Target, a soluble P-type ATPase from Nautiliaceae (possibly a single domain): MKLEIQNVGTIEIKNIVLDFNGTIAKDGRVYEEIKDKIIKLAKNFDIYVLTSDTHGNAKKELSELPVKLQILKTSNHTEEKKEFVENLKNTFAVGNGSNDSLMLKVADIGVCVINDEGVSSKSIINCDILCKSIIDALNLLEYPKRIVATLRG

Starting binder: SDPLIDRLEALAEELVAAIRDVLQNGGEGSGERLDALVRAFNATKAEQRPEVRAARRERRERREQQ

The two are predicted to dock like this:
Amino acid sequence: MKLEIQNVGTIEIKNIVLDFNGTIAKDGRVYEEIKDKIIKLAKNFDIYVLTSDTHGNAKKELSELPVKLQILKTSNHTEEKKEFVENLKNTFAVGNGSNDSLMLKVADIGVCVINDEGVSSKSIINCDILCKSIIDALNLLEYPKRIVATLRG
Amino acid sequence: SDPLIDRLEALAEELVAAIRDVLQNGGEGSGERLDALVRAFNATKAEQRPEVRAARRERRERREQQ
């Protein structure tokens, strides 16, 4: 997907990077209402979910979804998420916690979501777009004129 | 200090407070304030975005040349 945005230039998105807990999941469970959107988006994007998955719960929960699970291996998740997003390129990244703040800053489009679990002020400040819910965030990719309208000055 | 950054930080503080109010008070009457703050934040962020994008392109280009 290529976007031309006045005063910003061309942005190309090929990859979606999602944090797990607090972003697409509550209490280890993916929000039911986003599963069909993930399936639809996976037809045009490579979708990655970042998690520590200490107890294998994320792998089980995501097993039926067309996503690539990226297990965080270090004790510094904030830096690890940032490096993953930087190296992947052409990235739409979504998060809400303080350990998402750097990946949102370096993504081609960083989206911070509030949901119903709260949100880090660092991720709010570092994002390009703030959304009230994960559904609103994923809808940006389904209706990309909303991205253009939000990002142009 | 950059006045745009100061405005973004002030809006972020108001957003955190508004989110806390929605979560504590059931959300219906205070949802309109949260909506307005989200719109104001995104509009204010758009003023910063050309400089942010230029810095991201420059950093990415330097890494790819290594």

All structures and effects on binding described here are computed estimates that no experiment has checked.

With the starting binder as parent, I19 in its first helix packs against target I114. What does I19L do?

Prediction: The design ranks lower and is set aside. It has no reliable modeled placement on the target, which suggests that side-chain shape matters here, since leucine differs only in its branching.

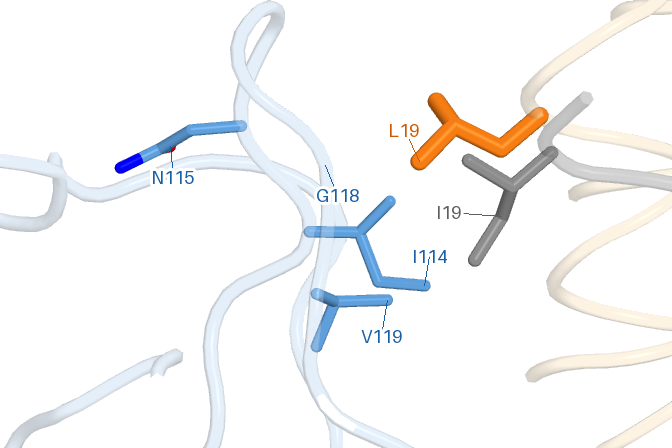
I19L near target I114 and V119, with the old side chain gray, the new one orange and target residues blue. Here and below, any dashes link polar atoms that lie close in one sampled model; the description keeps to bonds found in a majority of the models.

Binder E64, at the end of the second helix, packs against target K89 and forms a salt bridge with it. How does E64D fare?

Prediction: The mutation is predicted to be harmless, and the parent stays. Aspartate loses the packing but keeps the salt bridge, so the extra length appears dispensable.

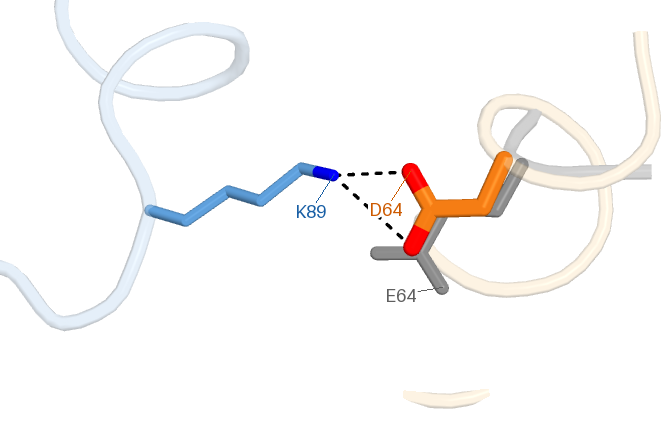
E64D beside target K89.

Nearby, binder R59 only grazes target E86. What follows from R59Q?

Prediction: The design ranks about level and is not adopted. Glutamine makes no lasting contact, but there was probably little to lose.

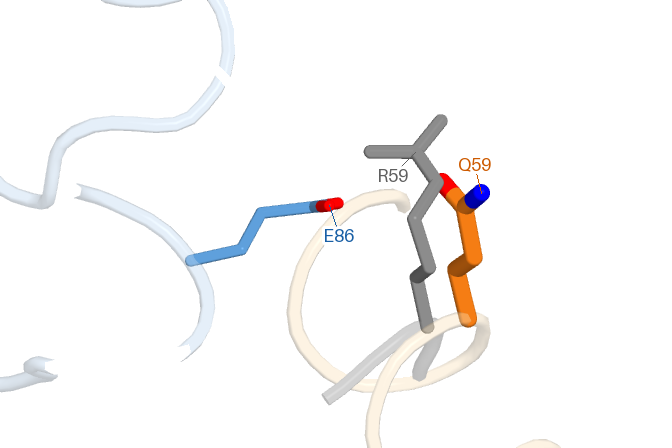
R59Q beside target E86.

In the second helix, binder N42 packs against target L130 and T150 and hydrogen-bonds to the L130 backbone. Binder R56 bonds to the target backbone at L104, K105 and A107 and pairs with D128. What if N42R and R56Q are combined?

Prediction: The pair ranks far lower and is dropped. The complex cannot be modeled with confidence, and this design cannot separate the mutations' effects.

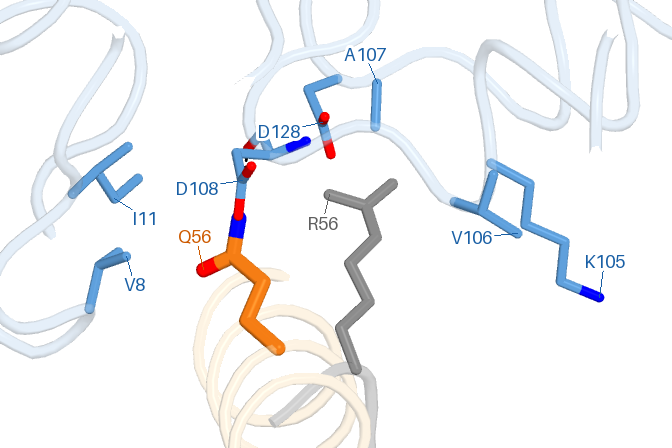
R56Q near target K105, A107 and D128.

What about N42F alone, replacing the binder amide that lies against target L130 and T150?

Prediction: It is predicted to be harmful, so the parent is unchanged. The binder's placement becomes uncertain, perhaps because the ring is too bulky for this site.

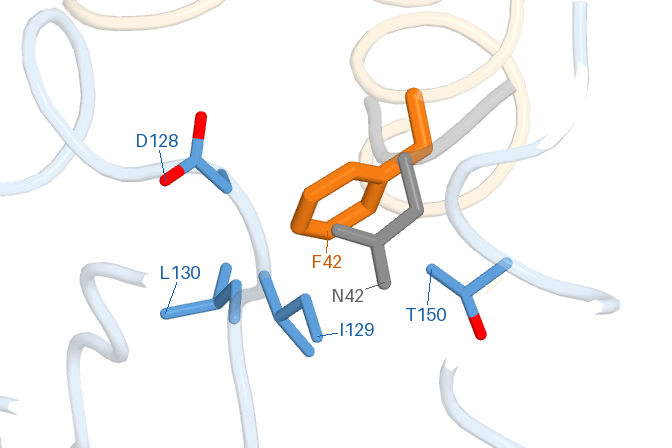
N42F near target I129, L130 and T150.

How does N42P fare at that same binder contact with target L130 and T150?

Prediction: This design ranks far lower and is discarded. No dependable complex emerges. Proline lacks the backbone NH that a helix needs and probably distorts this stretch.

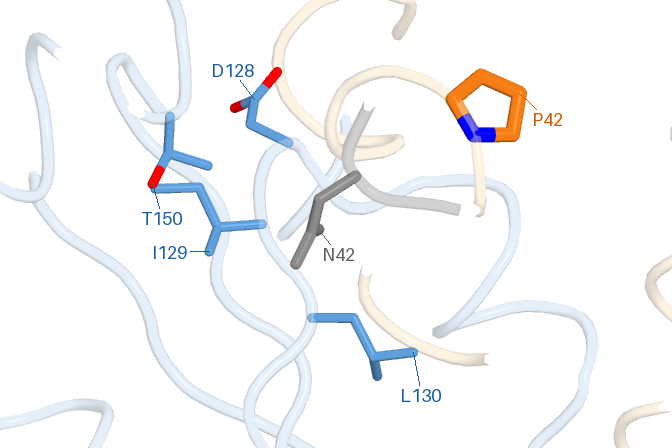
N42P laid onto the parent's pose near target L130 and T150.

Binder R56 reaches target D128 and the backbone at L104, K105 and A107. What does R56F do?

Prediction: It is predicted to be harmless, though it is not carried forward. The ring finds no steady partner, the binder shifts, and binder R53 and R60 lose contact with target V8 and D108, respectively. The contacts do not explain why this costs so little.

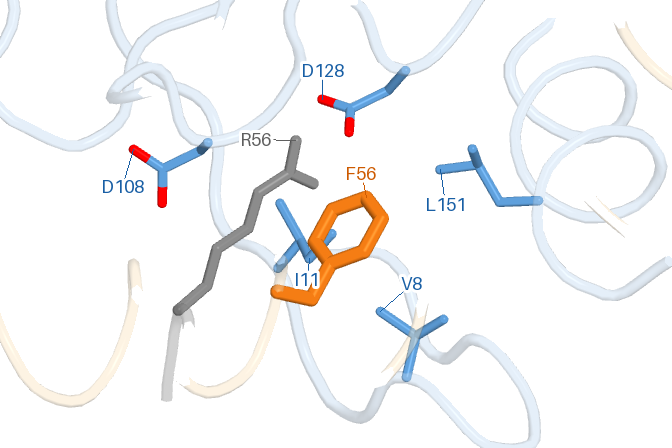
R56F near target D108 and D128, with the old binder laid onto the new pose.

Does R56N, putting a short amide in place of the binder arginine that pairs with target D128, change the ranking?

Prediction: The rank barely moves, and the parent stays. Asparagine holds no contact, and the salt bridges from binder R49 to target D128 and binder R60 to target D108 also disappear. This polar network seems to contribute little.

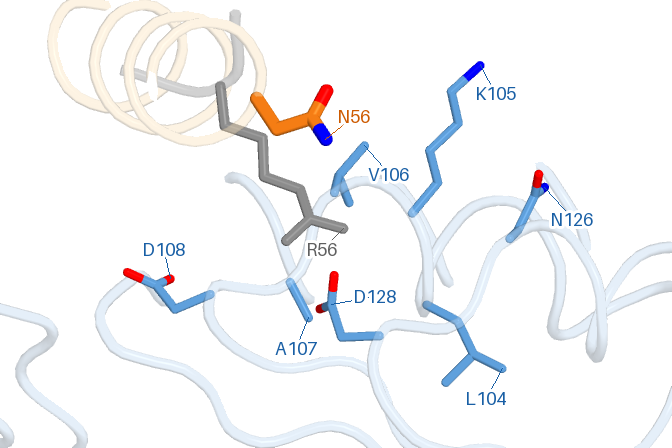
R56N near target K105, A107 and D128.

In the first helix, binder L15 packs against target I124 and L130. What comes of L15M?

Prediction: The design ranks lower and is left behind. Its position on the target is unresolved; flexible methionine may fit this hydrophobic patch less snugly than branched leucine.

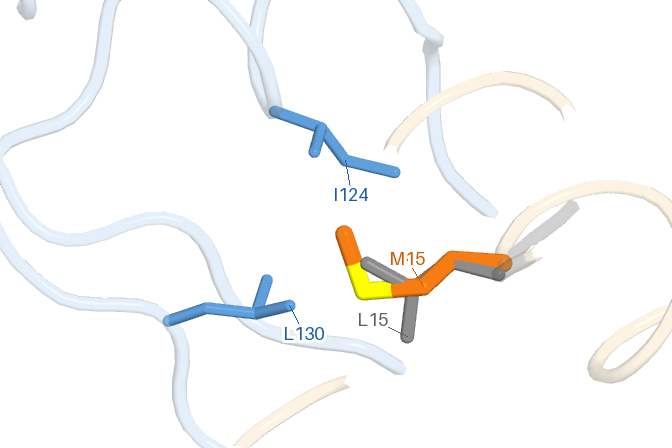
L15M beside target I124 and L130.

One turn earlier, binder A12 touches target I125. What does A12I do?

Prediction: The mutation is predicted to be helpful, and this design becomes the parent. Isoleucine packs against both target I124 and I125, probably burying hydrophobic surface that alanine could not reach. Binder K45 stops packing against target D128.

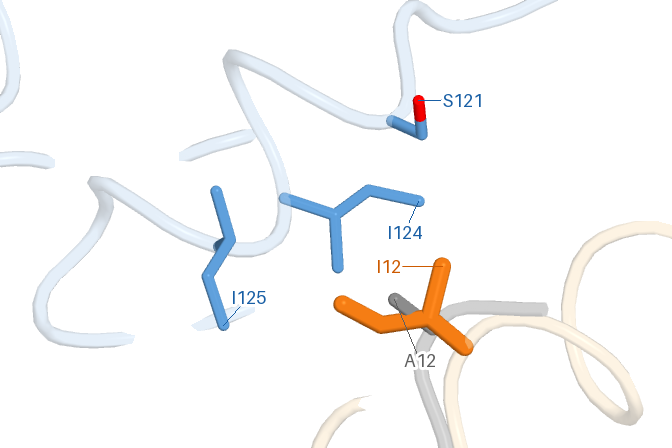
A12I near target S121, I124 and I125.

In the second helix, binder V38 rests on target L130, while binder R49 packs against target D128 and L151 and bonds to the D128 backbone. How do V38W and R49N fare together?

Prediction: They are predicted to be very harmful and are not kept. No trustworthy complex results. Tryptophan may crowd the interface or asparagine may fall short, but neither is tested alone.

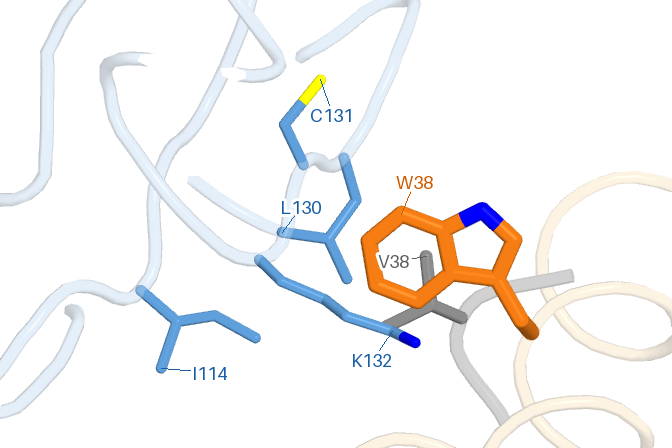
V38W near target I114, L130 and K132.

Binder E28, in the loop between the helices, has no persistent contact with the target. What is the effect of E28Q?

Prediction: It is predicted to be harmless, leaving the parent in place. Glutamine also stays unengaged, so this charge probably matters little.

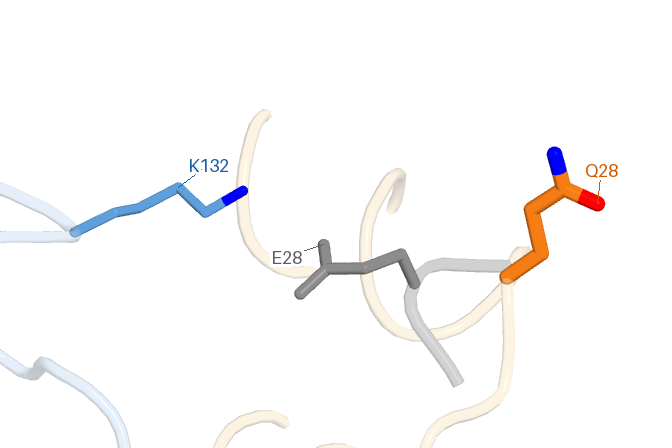
E28Q with target K132.

In the A12I parent, binder N42 packs against target I129, L130 and T150 and bonds to the L130 backbone. What does N42P do in this background?

Prediction: Again it ranks far lower and is dropped. The binder cannot be placed reliably, consistent with a disrupted helix that A12I cannot offset.

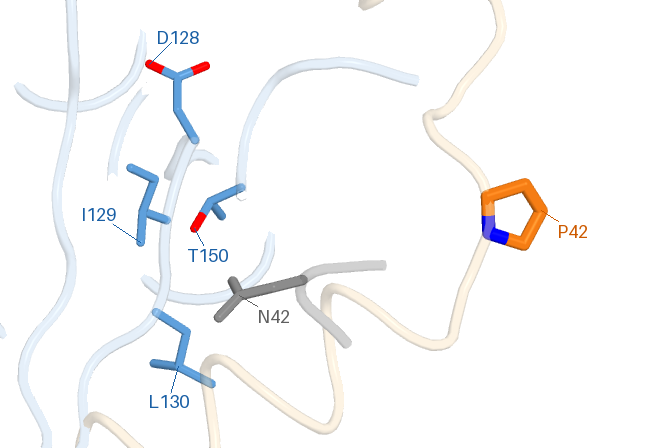
N42P laid onto the parent's pose near target I129, L130 and T150.

A turn further along, binder A46 brushes the target's tail from T150 to G153. What about A46P?

Prediction: The design ranks lower, so the parent stays. Proline packs against target L151, but the binder shifts. It gains contacts with target K105, N126 and G153, while binder K45, R53 and R56 lose interactions with target I125, V8 and K105, respectively. A bent helix could account for this.

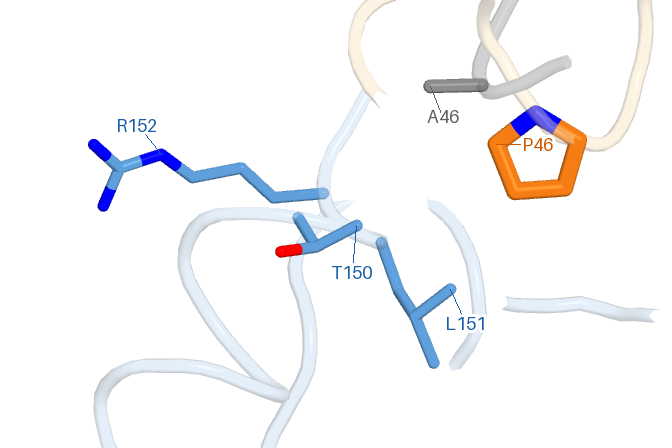
A46P beside target T150, L151 and R152.

Binder V38 lies against target L130. How does V38A fare?

Prediction: It is predicted to be very harmful and is set aside. The modeled complex becomes unreliable, possibly because the smaller side chain leaves a gap in the hydrophobic interface.

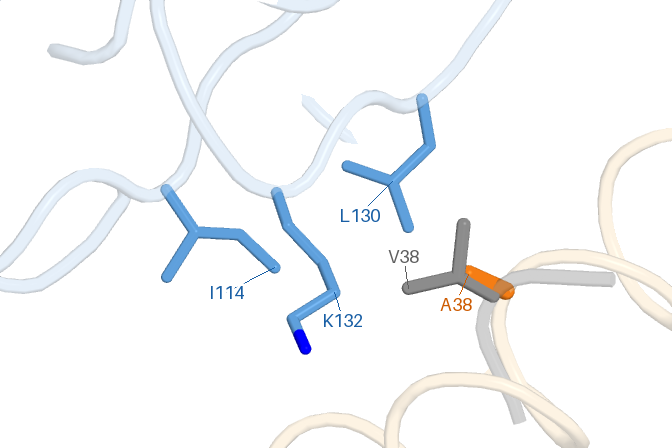
V38A near target I114, L130 and K132.

In the second helix, binder R53 packs against target V8 and bonds to the backbone of target L151. What does R53M do?

Prediction: This design ranks higher and takes over as parent, retaining A12I. Methionine packs against target V8 and I11, a nonpolar surface that likely prefers an uncharged partner. Binder K45 and R49 gain packing with target D128 and V8, respectively, and binder R63 pairs with target E83.

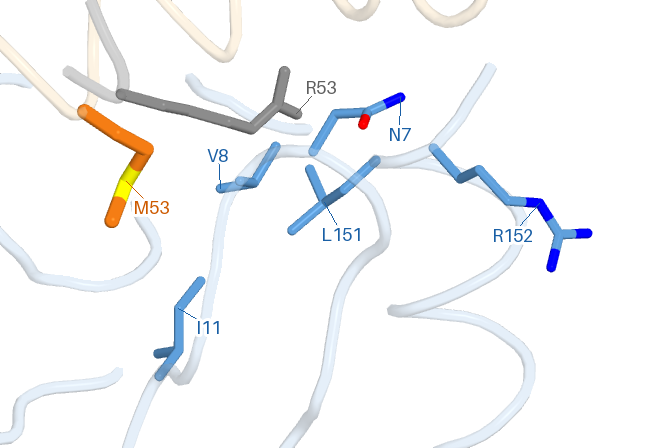
R53M near target V8, I11 and L151.

Binder V16, in the first helix, has no steady target partner. Binder R49 packs against target V8, D128 and L151, pairs with D128 and bonds to the D108 backbone. What happens with V16M and R49F together?

Prediction: The pair is predicted to be helpful, and both join A12I and R53M in the new parent. M16 reaches target S121, while F49 gives up the polar bonds and packs against target V8, I11, D128 and L151. Binder P50 and R57 also engage target N7 and T10, respectively. Broader packing may explain the gain, but neither mutation can be credited alone.

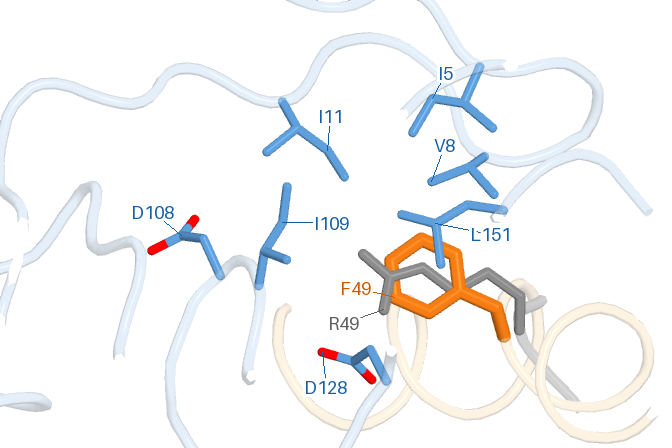
R49F near target V8, I11, D128 and L151.

Binder N42 still packs against target I129, L130 and T150 and bonds to the L130 backbone. What does N42L do?

Prediction: It is predicted to be harmless, and the parent is retained. Leucine keeps the packing without the hydrogen bond, suggesting that size and helix compatibility matter more than polarity. Binder F41 gains contact with target C127, while binder V38 loses target L130.

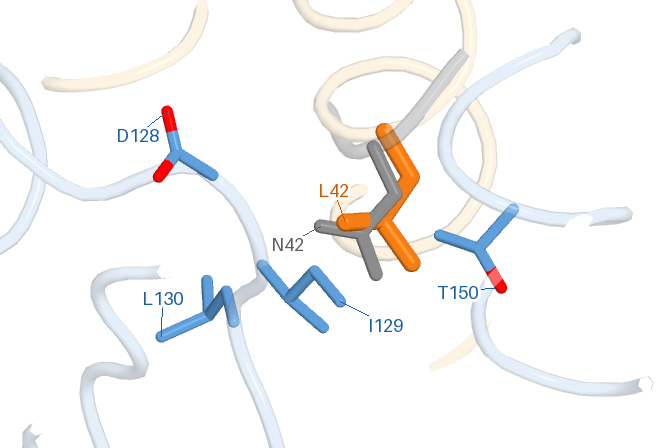
N42L near target I129, L130 and T150.

Binder R56 bonds to the target backbone at L104, K105, A107 and D108 and pairs with D128. Binder R60 bonds to the target V106 backbone and pairs with D108. How do R56K and R60K fare together?

Prediction: The design ranks about the same and is not adopted. K56 keeps the salt bridge and the bonds to target A107 and D108, while K60 merely skims target K89. Binder L34 gains contact with target K132. This polar region again appears tolerant.

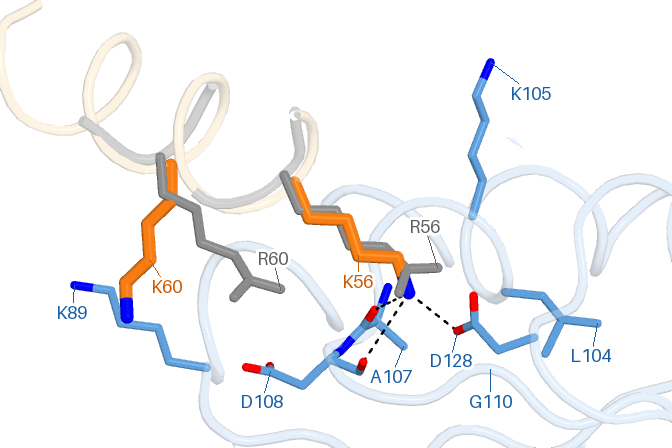
R56K and R60K near target K89, A107, D108 and D128.

The best design carries A12I, V16M, R49F and R53M, and ranks far higher than the start, with a confidently modeled interface: SDPLIDRLEALIEELMAAIRDVLQNGGEGSGERLDALVRAFNATKAEQFPEVMAARRERRERREQQ

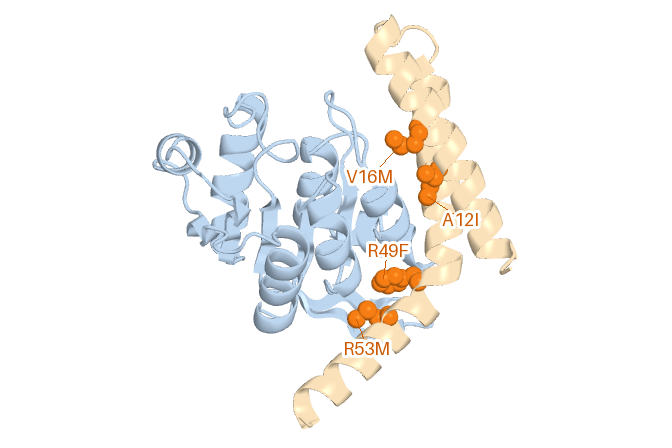
The final complex, with the target pale blue, the binder pale orange and side chains that differ from the start as orange spheres.

The predictions favor hydrophobic packing on two target patches. Across target I114, I124, I125 and L130, they favor branched aliphatic side chains: binder I12, L15, I19 and V38. Shape appears to matter, as even L15M and I19L rank lower. At target V8, I11 and L151, they favor nonpolar side chains over arginine: binder M53, and F49, which is tested only together with M16 against target S121.

Binder position 42 accepts a medium-sized side chain, asparagine or leucine. Binder positions 28, 56, 59, 60 and 64 tolerate the changes tried, despite the many polar bonds that some of them make. The predictions argue against proline at binder positions 42 and 46, phenylalanine at 42, and shrinking V38 to alanine.